# Reading a nanobody interface: a double-stranded-RNA-binding-type domain as target

The target is a DRBM domain-containing protein from the fly agaric, Amanita muscaria; the sequence shown may be one domain of it.

Target sequence: MSSQDQQQNQAQQVEHNRMWLNNFVQGRQLGNITYNDEENLQEQTWTATVQLNGTNIGTGQAGSKKGARENAAREGLAFLQSQHGN

The binder is a nanobody, a single antibody domain that usually grips its target through three loops: CDR1, CDR2 and CDR3.

Starting binder sequence: QVQLVETGGGLVQTGGSLRLSCKASGRISRILYMGWFRQAPGKERDFVAKISRSGTVTTYADSVKGRFTISRDNASNMVYLLMNNLKPEDTAVYYCAAEIVWLDSSGRAKSETYWGQGTQVTVSS

Predicted structure:
């Protein structure tokens, strides 16, 4: 493994759920990922939903838009992976 | 494919509290959200609260914020609605709802909402 490949693997382990979700979806030709973001100014939080072809597959909340999208993608990826479980 | 059973409704005085429970069974792995809606006589079914699969994101209707709390226990497949400081305007049939999502044979995501049969909450003045 090249050091460039090792660096990419390490970077992929740090808050890259959006990339992993996109790779899962594209690698299986499942369609398109979109996000909807909503800021709650009173709570100083963001809520993001992630959709696959317009269908919500995950929701996340965080103090930033990026963080909310990362949390939504984590839930969405876990959900798609669980479709082989129960 | 998903069955939802509500319990915990009843008669309560203004200012009182109730906790509604909803047990999900069947193909629960497909459930993305669970939540509560309510319908007063002669009115449309209105959103009350919903909770994400992980339990970490909750959303409330403005009319219930600060008074109602939604929670879930994924080990028991239960969702709860704790209703505090009840008002006569909260009188309604409360429905548990589950949005399920699955992938069809072509890999496209599909969704459908399943409903419980409802539980009556009556708040007397």

Both chains are numbered sequentially from their first residue, so binder numbers do not follow an antibody scheme.

The site lies on one face of the target. A helix supplies Glu75, Ala78, Phe79, Leu80, Ser82, Gln83 and His84. Neighbouring strands supply Thr47, Leu52 and the run from Thr55 to Gln61, and Leu30 and Glu43 sit in loops. It is a mixed surface, with greasy patches, polar groups and acidic Glu75.

Everything said here about structure or binding comes from computer prediction, not from measurement. For the starting design, the model offers no dependable placement on the target. Each round alters the working design, which is the best one so far.

## CDR2 and CDR3

Round 1. Problem: Arg53 sits in CDR2. Arg53His replaces a long, positively charged side chain with a smaller aromatic ring. Does this substitution make the nanobody a weaker binder of the target?

Solution: Yes, it is predicted to be weaker, so Arg53 stays. Neither version has a trustworthy pose, so no contact can be blamed. The loss of a full positive charge near an acidic site is a possible reason, but only an inference.

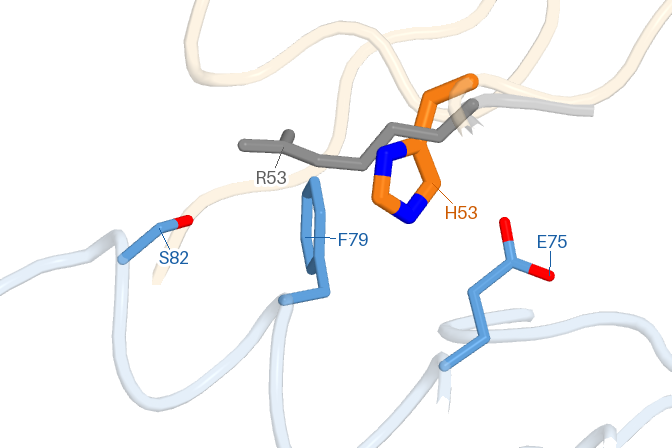
Close-up of Arg53His with target residues Glu75, Phe79 and Ser82; the old side chain is gray, the new one orange and the target blue. Each close-up shows one of several predicted models, with close polar atoms joined by dashes; the text counts only contacts that most of the models share.

Round 2. Problem: Three substitutions arrive together: Arg53Ala and Ser54Val in CDR2, and Ala109Ser in CDR3. Relative to the working design, is this variant a tighter or a looser binder?

Solution: Looser, by prediction, and the working design is unchanged. The pose is uncertain before and after. Arg53Ala and Ser54Val both remove polar groups, which may suit this partly polar site poorly, but the trio cannot be separated.

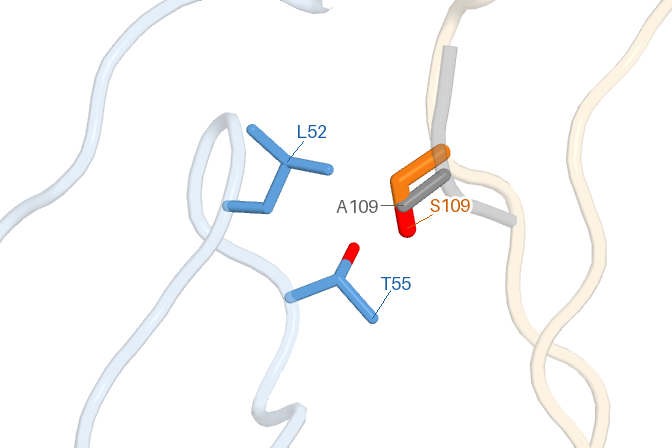
Close-up of Ala109Ser with target residues Leu52 and Thr55.

Round 3. Problem: Gly107, in CDR3, has no side chain. Gly107Asp adds a short, negatively charged one. Can this substitution be regarded as beneficial for engagement of the target?

Solution: No, it is predicted to be inconsequential, and Gly107 is kept. With no reliable pose on either side of the change, the model does not show whether the new charge meets anything on the target.

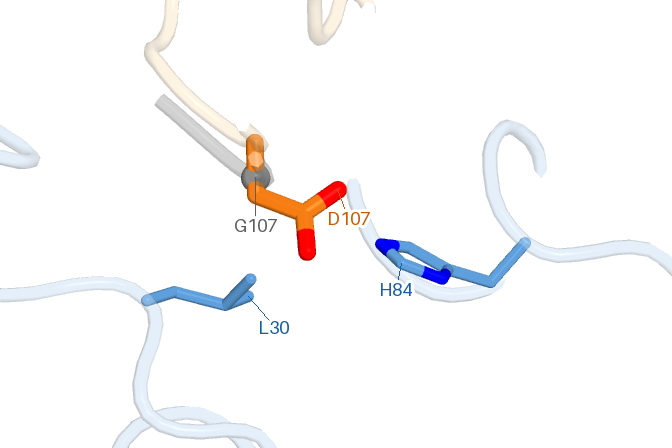
Close-up of Gly107Asp with target residues Leu30 and His84.

## CDR1 joins the other loops

Round 4. Problem: Ser29Leu and Tyr33Leu in CDR1 are combined with Trp102Tyr in CDR3. Does the set make this nanobody a weaker binder?

Solution: No, predicted binding is about the same, and none of the three is carried forward. The contacts are unresolved in both versions. A flat result for a group may also hide effects that cancel, so it does not prove each position indifferent.

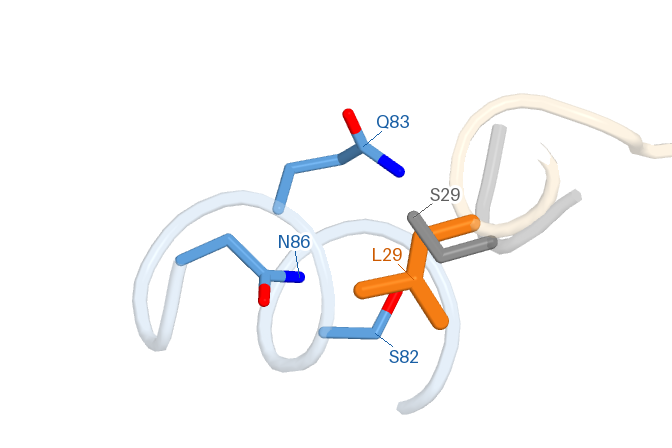
Close-up of Ser29Leu with target residues Ser82, Gln83 and Asn86.

Round 5. Problem: Three CDR3 substitutions come together: Arg108Lys, Ala109Glu and Ser111Asn. Is the resulting variant a tighter or a looser binder than the working design?

Solution: Looser, the model predicts, so all three are dropped. No dependable contacts are available for comparison. Arg108Lys preserves charge, whereas Ala109Glu puts a larger, acidic group in place of a small neutral one. That is the most drastic change, though its share of the loss is unknown.

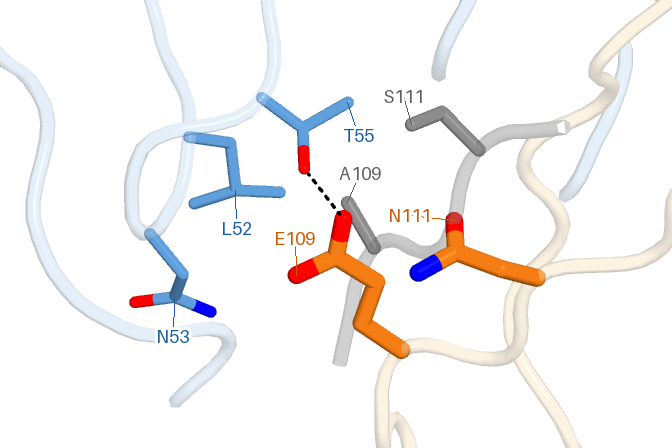
Close-up of Ala109Glu and Ser111Asn with target residues Leu52, Asn53 and Thr55.

Round 6. Problem: Leu32Lys and Tyr33Arg bring two positive charges into CDR1, while Ser52Phe brings a large aromatic ring into CDR2. Can the combination be regarded as beneficial for engagement?

Solution: No, it is predicted to be detrimental, and the working design stands. The pose remains unsettled throughout. Trading greasy Leu32 for a charged side chain could cost burial, but the other two changes may matter as much.

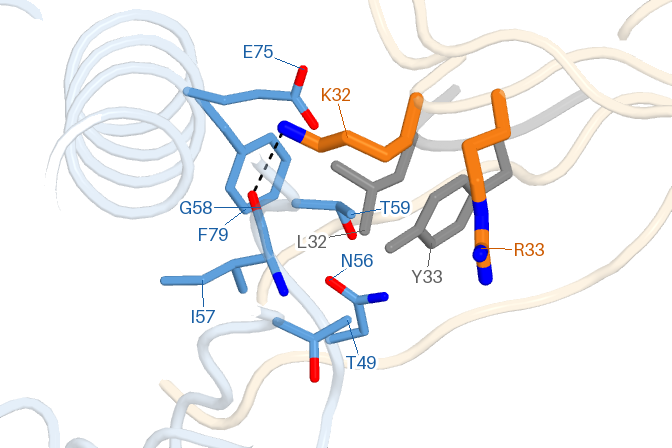
Close-up of Leu32Lys and Tyr33Arg with target residues including Asn56, Ile57, Thr59, Glu75 and Phe79.

Round 7. Problem: Gly107 in CDR3 is changed again, this time to a greasy, branched side chain: Gly107Val. Does it make the nanobody a weaker binder?

Solution: No, binding is predicted to be essentially unchanged, and glycine remains. Acidic Asp gave the same verdict in Round 3. In this background, then, position 107 appears tolerant, and the unresolved pose offers no further explanation.

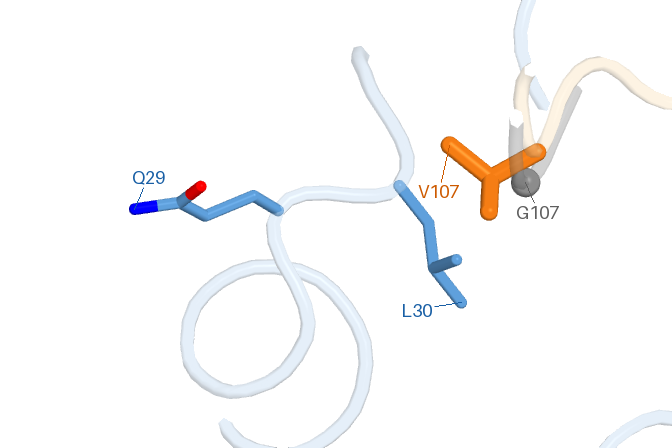
Close-up of Gly107Val with target residues Gln29 and Leu30.

Round 8. Problem: One substitution falls in each loop: Arg30Trp in CDR1, Ser52Asn in CDR2 and Gly107Asp in CDR3. Is this variant a tighter or a looser binder than the working design?

Solution: Tighter, by prediction, so Trp30, Asn52 and Asp107 all enter the working design. Contacts can now be read. Asn52 hydrogen-bonds to Glu75 and to the backbone of Thr59, and also lies against Glu75. Asp107 rests against Leu30, while Trp30 only grazes Phe79 and Gln83. Asn52's polar side chain suits its surroundings, but the credit belongs to the group. Gly107Asp alone made no difference in Round 3.

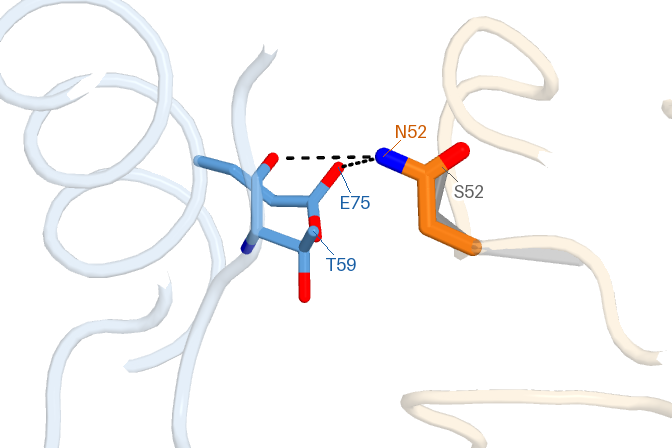
Close-up of Ser52Asn with target residues Thr59 and Glu75.

## Around the rim of the loops

Round 9. Problem: Ser29Ala removes a small hydroxyl group from CDR1. Can it be regarded as beneficial for engagement of the target?

Solution: No, it is predicted to be inconsequential, and Ser29 stays. The serine makes only slight contact with Phe79, Ser82 and Gln83, and the alanine holds no lasting contact at all. Giving up so little plausibly costs little.

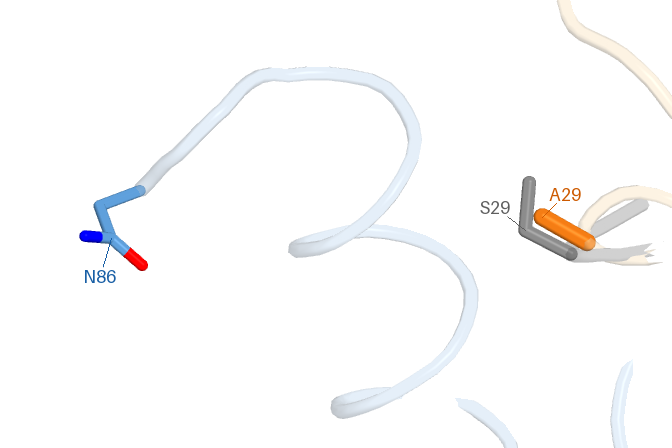
Close-up of Ser29Ala with target residue Asn86.

Round 10. Problem: Ser111Asn, in CDR3, exchanges one polar side chain for a larger one. Does it make the nanobody a weaker binder?

Solution: No, the predicted affinity is about the same, and Ser111 is retained. Serine and asparagine alike make only light contact with Thr55. Nearby, the binder's Ala109 no longer packs against Leu52, yet the prediction registers no clear penalty.

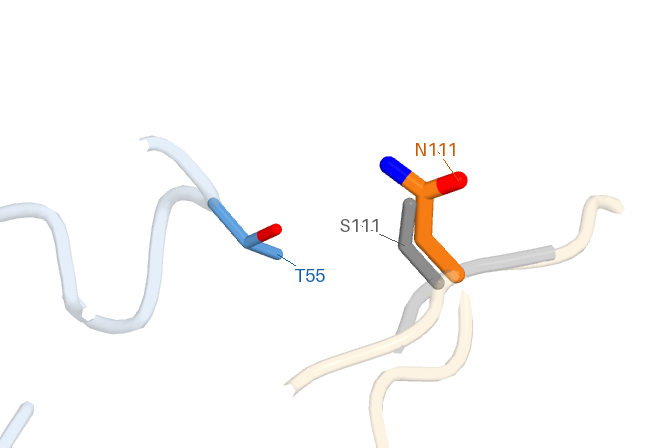
Close-up of Ser111Asn with target residue Thr55.

Round 11. Problem: Arg53Ser shortens the CDR2 side chain and removes its charge. Is the variant a tighter or a looser binder than the working design?

Solution: Neither; predicted affinity roughly matches the working design, which keeps Arg53. Arginine packs against Phe79. Serine gives that up but hydrogen-bonds to Glu75, and the backbone of the binder's Leu103 gains a hydrogen bond to Gln83. These gains may offset the lost packing.

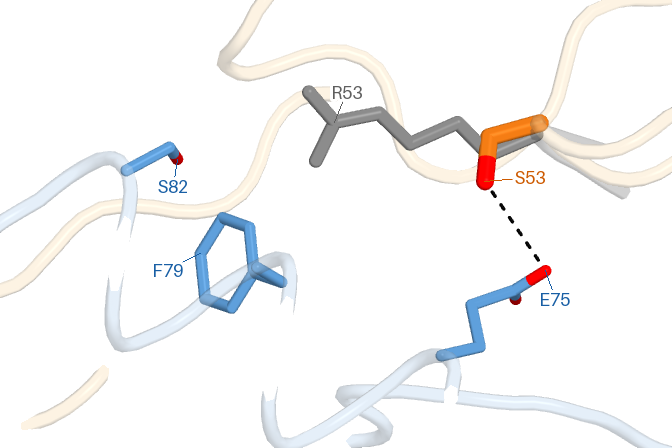
Close-up of Arg53Ser with target residues Glu75, Phe79 and Ser82.

## The centre of the binding surface

Round 12. Problem: Asn52Asp and Ser54Thr in CDR2 are joined by Lys110Pro in CDR3. Can the set be regarded as beneficial for engagement?

Solution: No, it is predicted to be strongly detrimental, and all three are rejected. Beforehand, Asn52 bonds to Glu75 and the Thr59 backbone, Ser54 bonds to Glu75 through both side chain and backbone, and Lys110 lightly meets Thr55. Afterwards the model finds no dependable pose. An acidic Asp52 beside acidic Glu75 could repel it, but the three effects are not isolated.

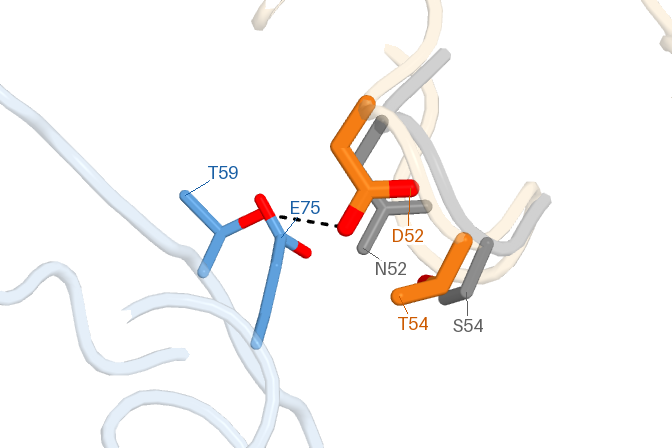
Close-up of Asn52Asp and Ser54Thr with target residues Thr59 and Glu75.

Round 13. Problem: Leu32Phe in CDR1, Val57His in CDR2 and Trp102Thr in CDR3 are made together. Does the combination make this nanobody a weaker binder?

Solution: Yes, much weaker by prediction, so the working design is kept. In it, Leu32 packs against Asn56, Ile57 and Phe79, Val57 covers Thr59, Gly60 and Gln61, and Trp102 grazes Gln83. The variant has no reliable pose. Phenylalanine is bulkier than leucine and may not fit the same space, though the other substitutions could be responsible.

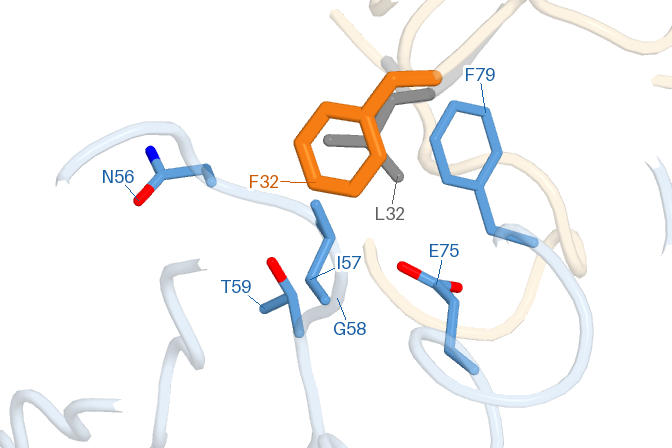
Close-up of Leu32Phe with target residues including Asn56, Ile57, Thr59, Glu75 and Phe79.

Round 14. Problem: Tyr33Thr replaces a large aromatic side chain in CDR1 with a small polar one. Is the variant a tighter or a looser binder than the working design?

Solution: Tighter, and by a large predicted margin, so Thr33 joins the working design. Tyr33 packs on Asn56 and Thr59 and hydrogen-bonds to Thr59; Thr33 merely brushes Asn56. The contact list therefore does not explain the gain. Relief of crowding by the smaller side chain is a possible inference.

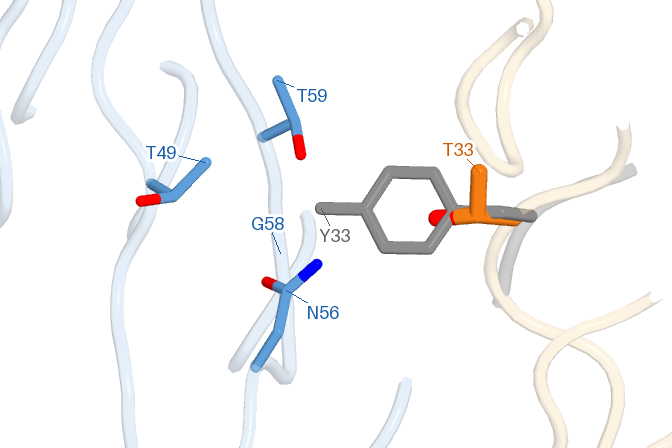
Close-up of Tyr33Thr with target residues Thr49, Asn56, Gly58 and Thr59.

Round 15. Problem: Leu32Ile in CDR1 is combined with Asn52His and Arg53Ile in CDR2. Can this set be regarded as beneficial for engagement?

Solution: No, it is predicted to be severely detrimental, and none of it is kept. Leu32 had packed on Asn56, Ile57 and Phe79, Asn52 had bonded to Glu75 and the Thr59 backbone, and Arg53 had lain against Glu75 and Phe79. No dependable pose survives. Histidine's different size and shape may not preserve Asn52's paired bonds, but the blame is shared among three changes.

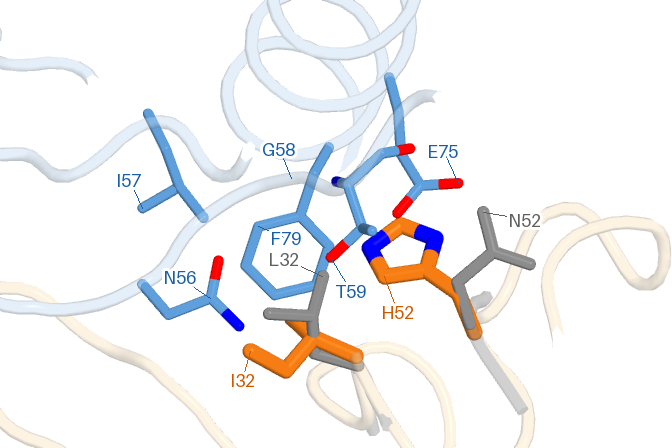
Close-up of Asn52His and Leu32Ile, the variant laid onto the earlier design's pose, with target residues including Asn56, Ile57, Thr59, Glu75 and Phe79.

## CDR1 and CDR2 beside the helix

Round 16. Problem: Trp30Ser exchanges a large aromatic side chain in CDR1 for a small polar one. Does it make the nanobody a weaker binder?

Solution: No, predicted binding is about the same, and Trp30 remains. Both side chains hydrogen-bond to Gln83, and in the variant the backbone of Ser29 does so too. Keeping that polar link may be why the loss of bulk costs so little.

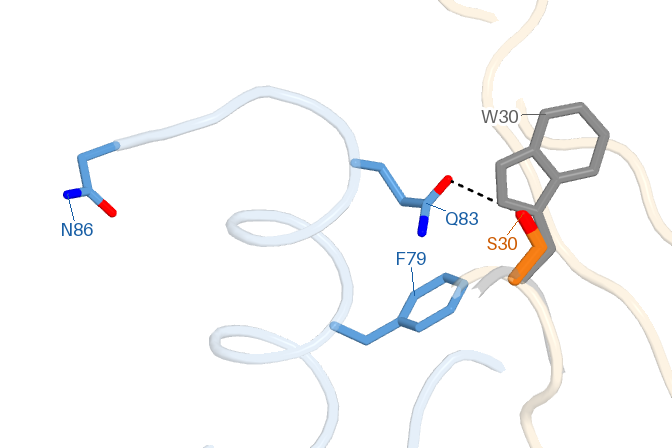
Close-up of Trp30Ser with target residues Phe79, Gln83 and Asn86.

Round 17. Problem: Arg53His returns, now beside Trp30, Thr33, Asn52 and Asp107. Is the variant a tighter or a looser binder than the working design?

Solution: Tighter, again by a large predicted margin, and His53 is carried forward. Arginine packs on Glu75 and Phe79; histidine keeps only Glu75. Elsewhere, Ser29 gains a hydrogen bond to Gln83 and Trp30 packs on Ala78 and Phe79, while Leu32, Val101 and Leu103 each lose a contact. The smaller His53 may leave Trp30 more room, but this mixed tally does not account for the size of the gain. The same substitution looked worse in Round 1, so its value depends on its surroundings.

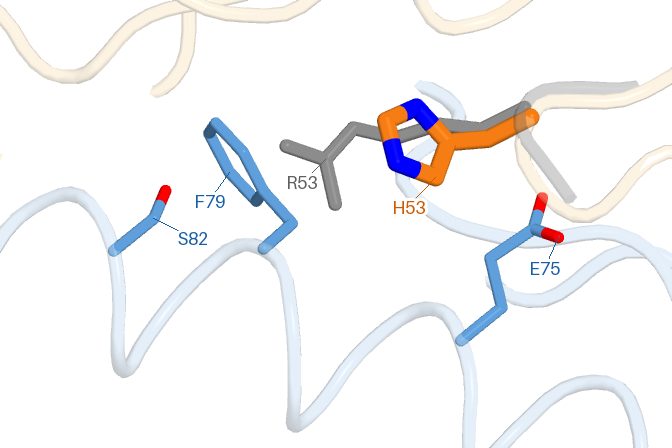
Close-up of Arg53His with target residues Glu75, Phe79 and Ser82.

## What this target wants from a binder

The overall best is the design from Round 17, predicted to be far better than the start, with a confidently modelled interface.

Final binder sequence: QVQLVETGGGLVQTGGSLRLSCKASGRISWILTMGWFRQAPGKERDFVAKINHSGTVTTYADSVKGRFTISRDNASNMVYLLMNNLKPEDTAVYYCAAEIVWLDSSDRAKSETYWGQGTQVTVSS

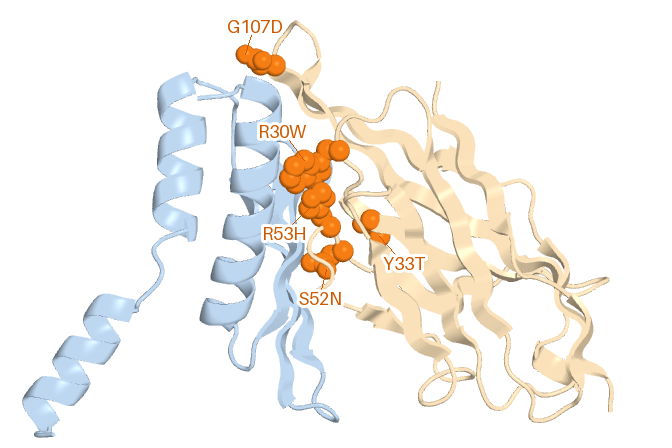
The whole final complex, with the target pale blue, the binder pale orange and the side chains that differ from the start shown as orange spheres.

At the centre, the predictions favor a compact polar pairing in CDR2: Asn52 and Ser54, both bonded to Glu75, with Asn52 also reaching the Thr59 backbone. Asp or His at 52, and Val or Thr at 54, appeared only in losing combinations, so caution is wise but individual blame is unproven.

Greasy side chains suit the flanks. Leu32 covers Asn56 and Ile57, Val57 covers Thr59 to Gln61, and Leu103 meets Phe79, Leu80 and Gln83. Lys, Phe and Ile at 32 all came in losing groups, which suggests that greasiness alone may not suffice there. Leu103 was never varied.

Position 33 favors small Thr over Tyr, the clearest single-change lesson, while position 53 favors His, but only in the later background. Small, neutral Ala109 packs on Leu52 and Thr55; Ser and Glu there came only in weaker combinations.

Positions 29 and 111 look tolerant when changed alone. So does 30, where Ser matched Trp, and so did 107 in the starting design, although Asp107 now contacts Leu30 and His84. The predictions advise against disturbing the centre with several changes at once, and against judging a substitution by its contact count alone.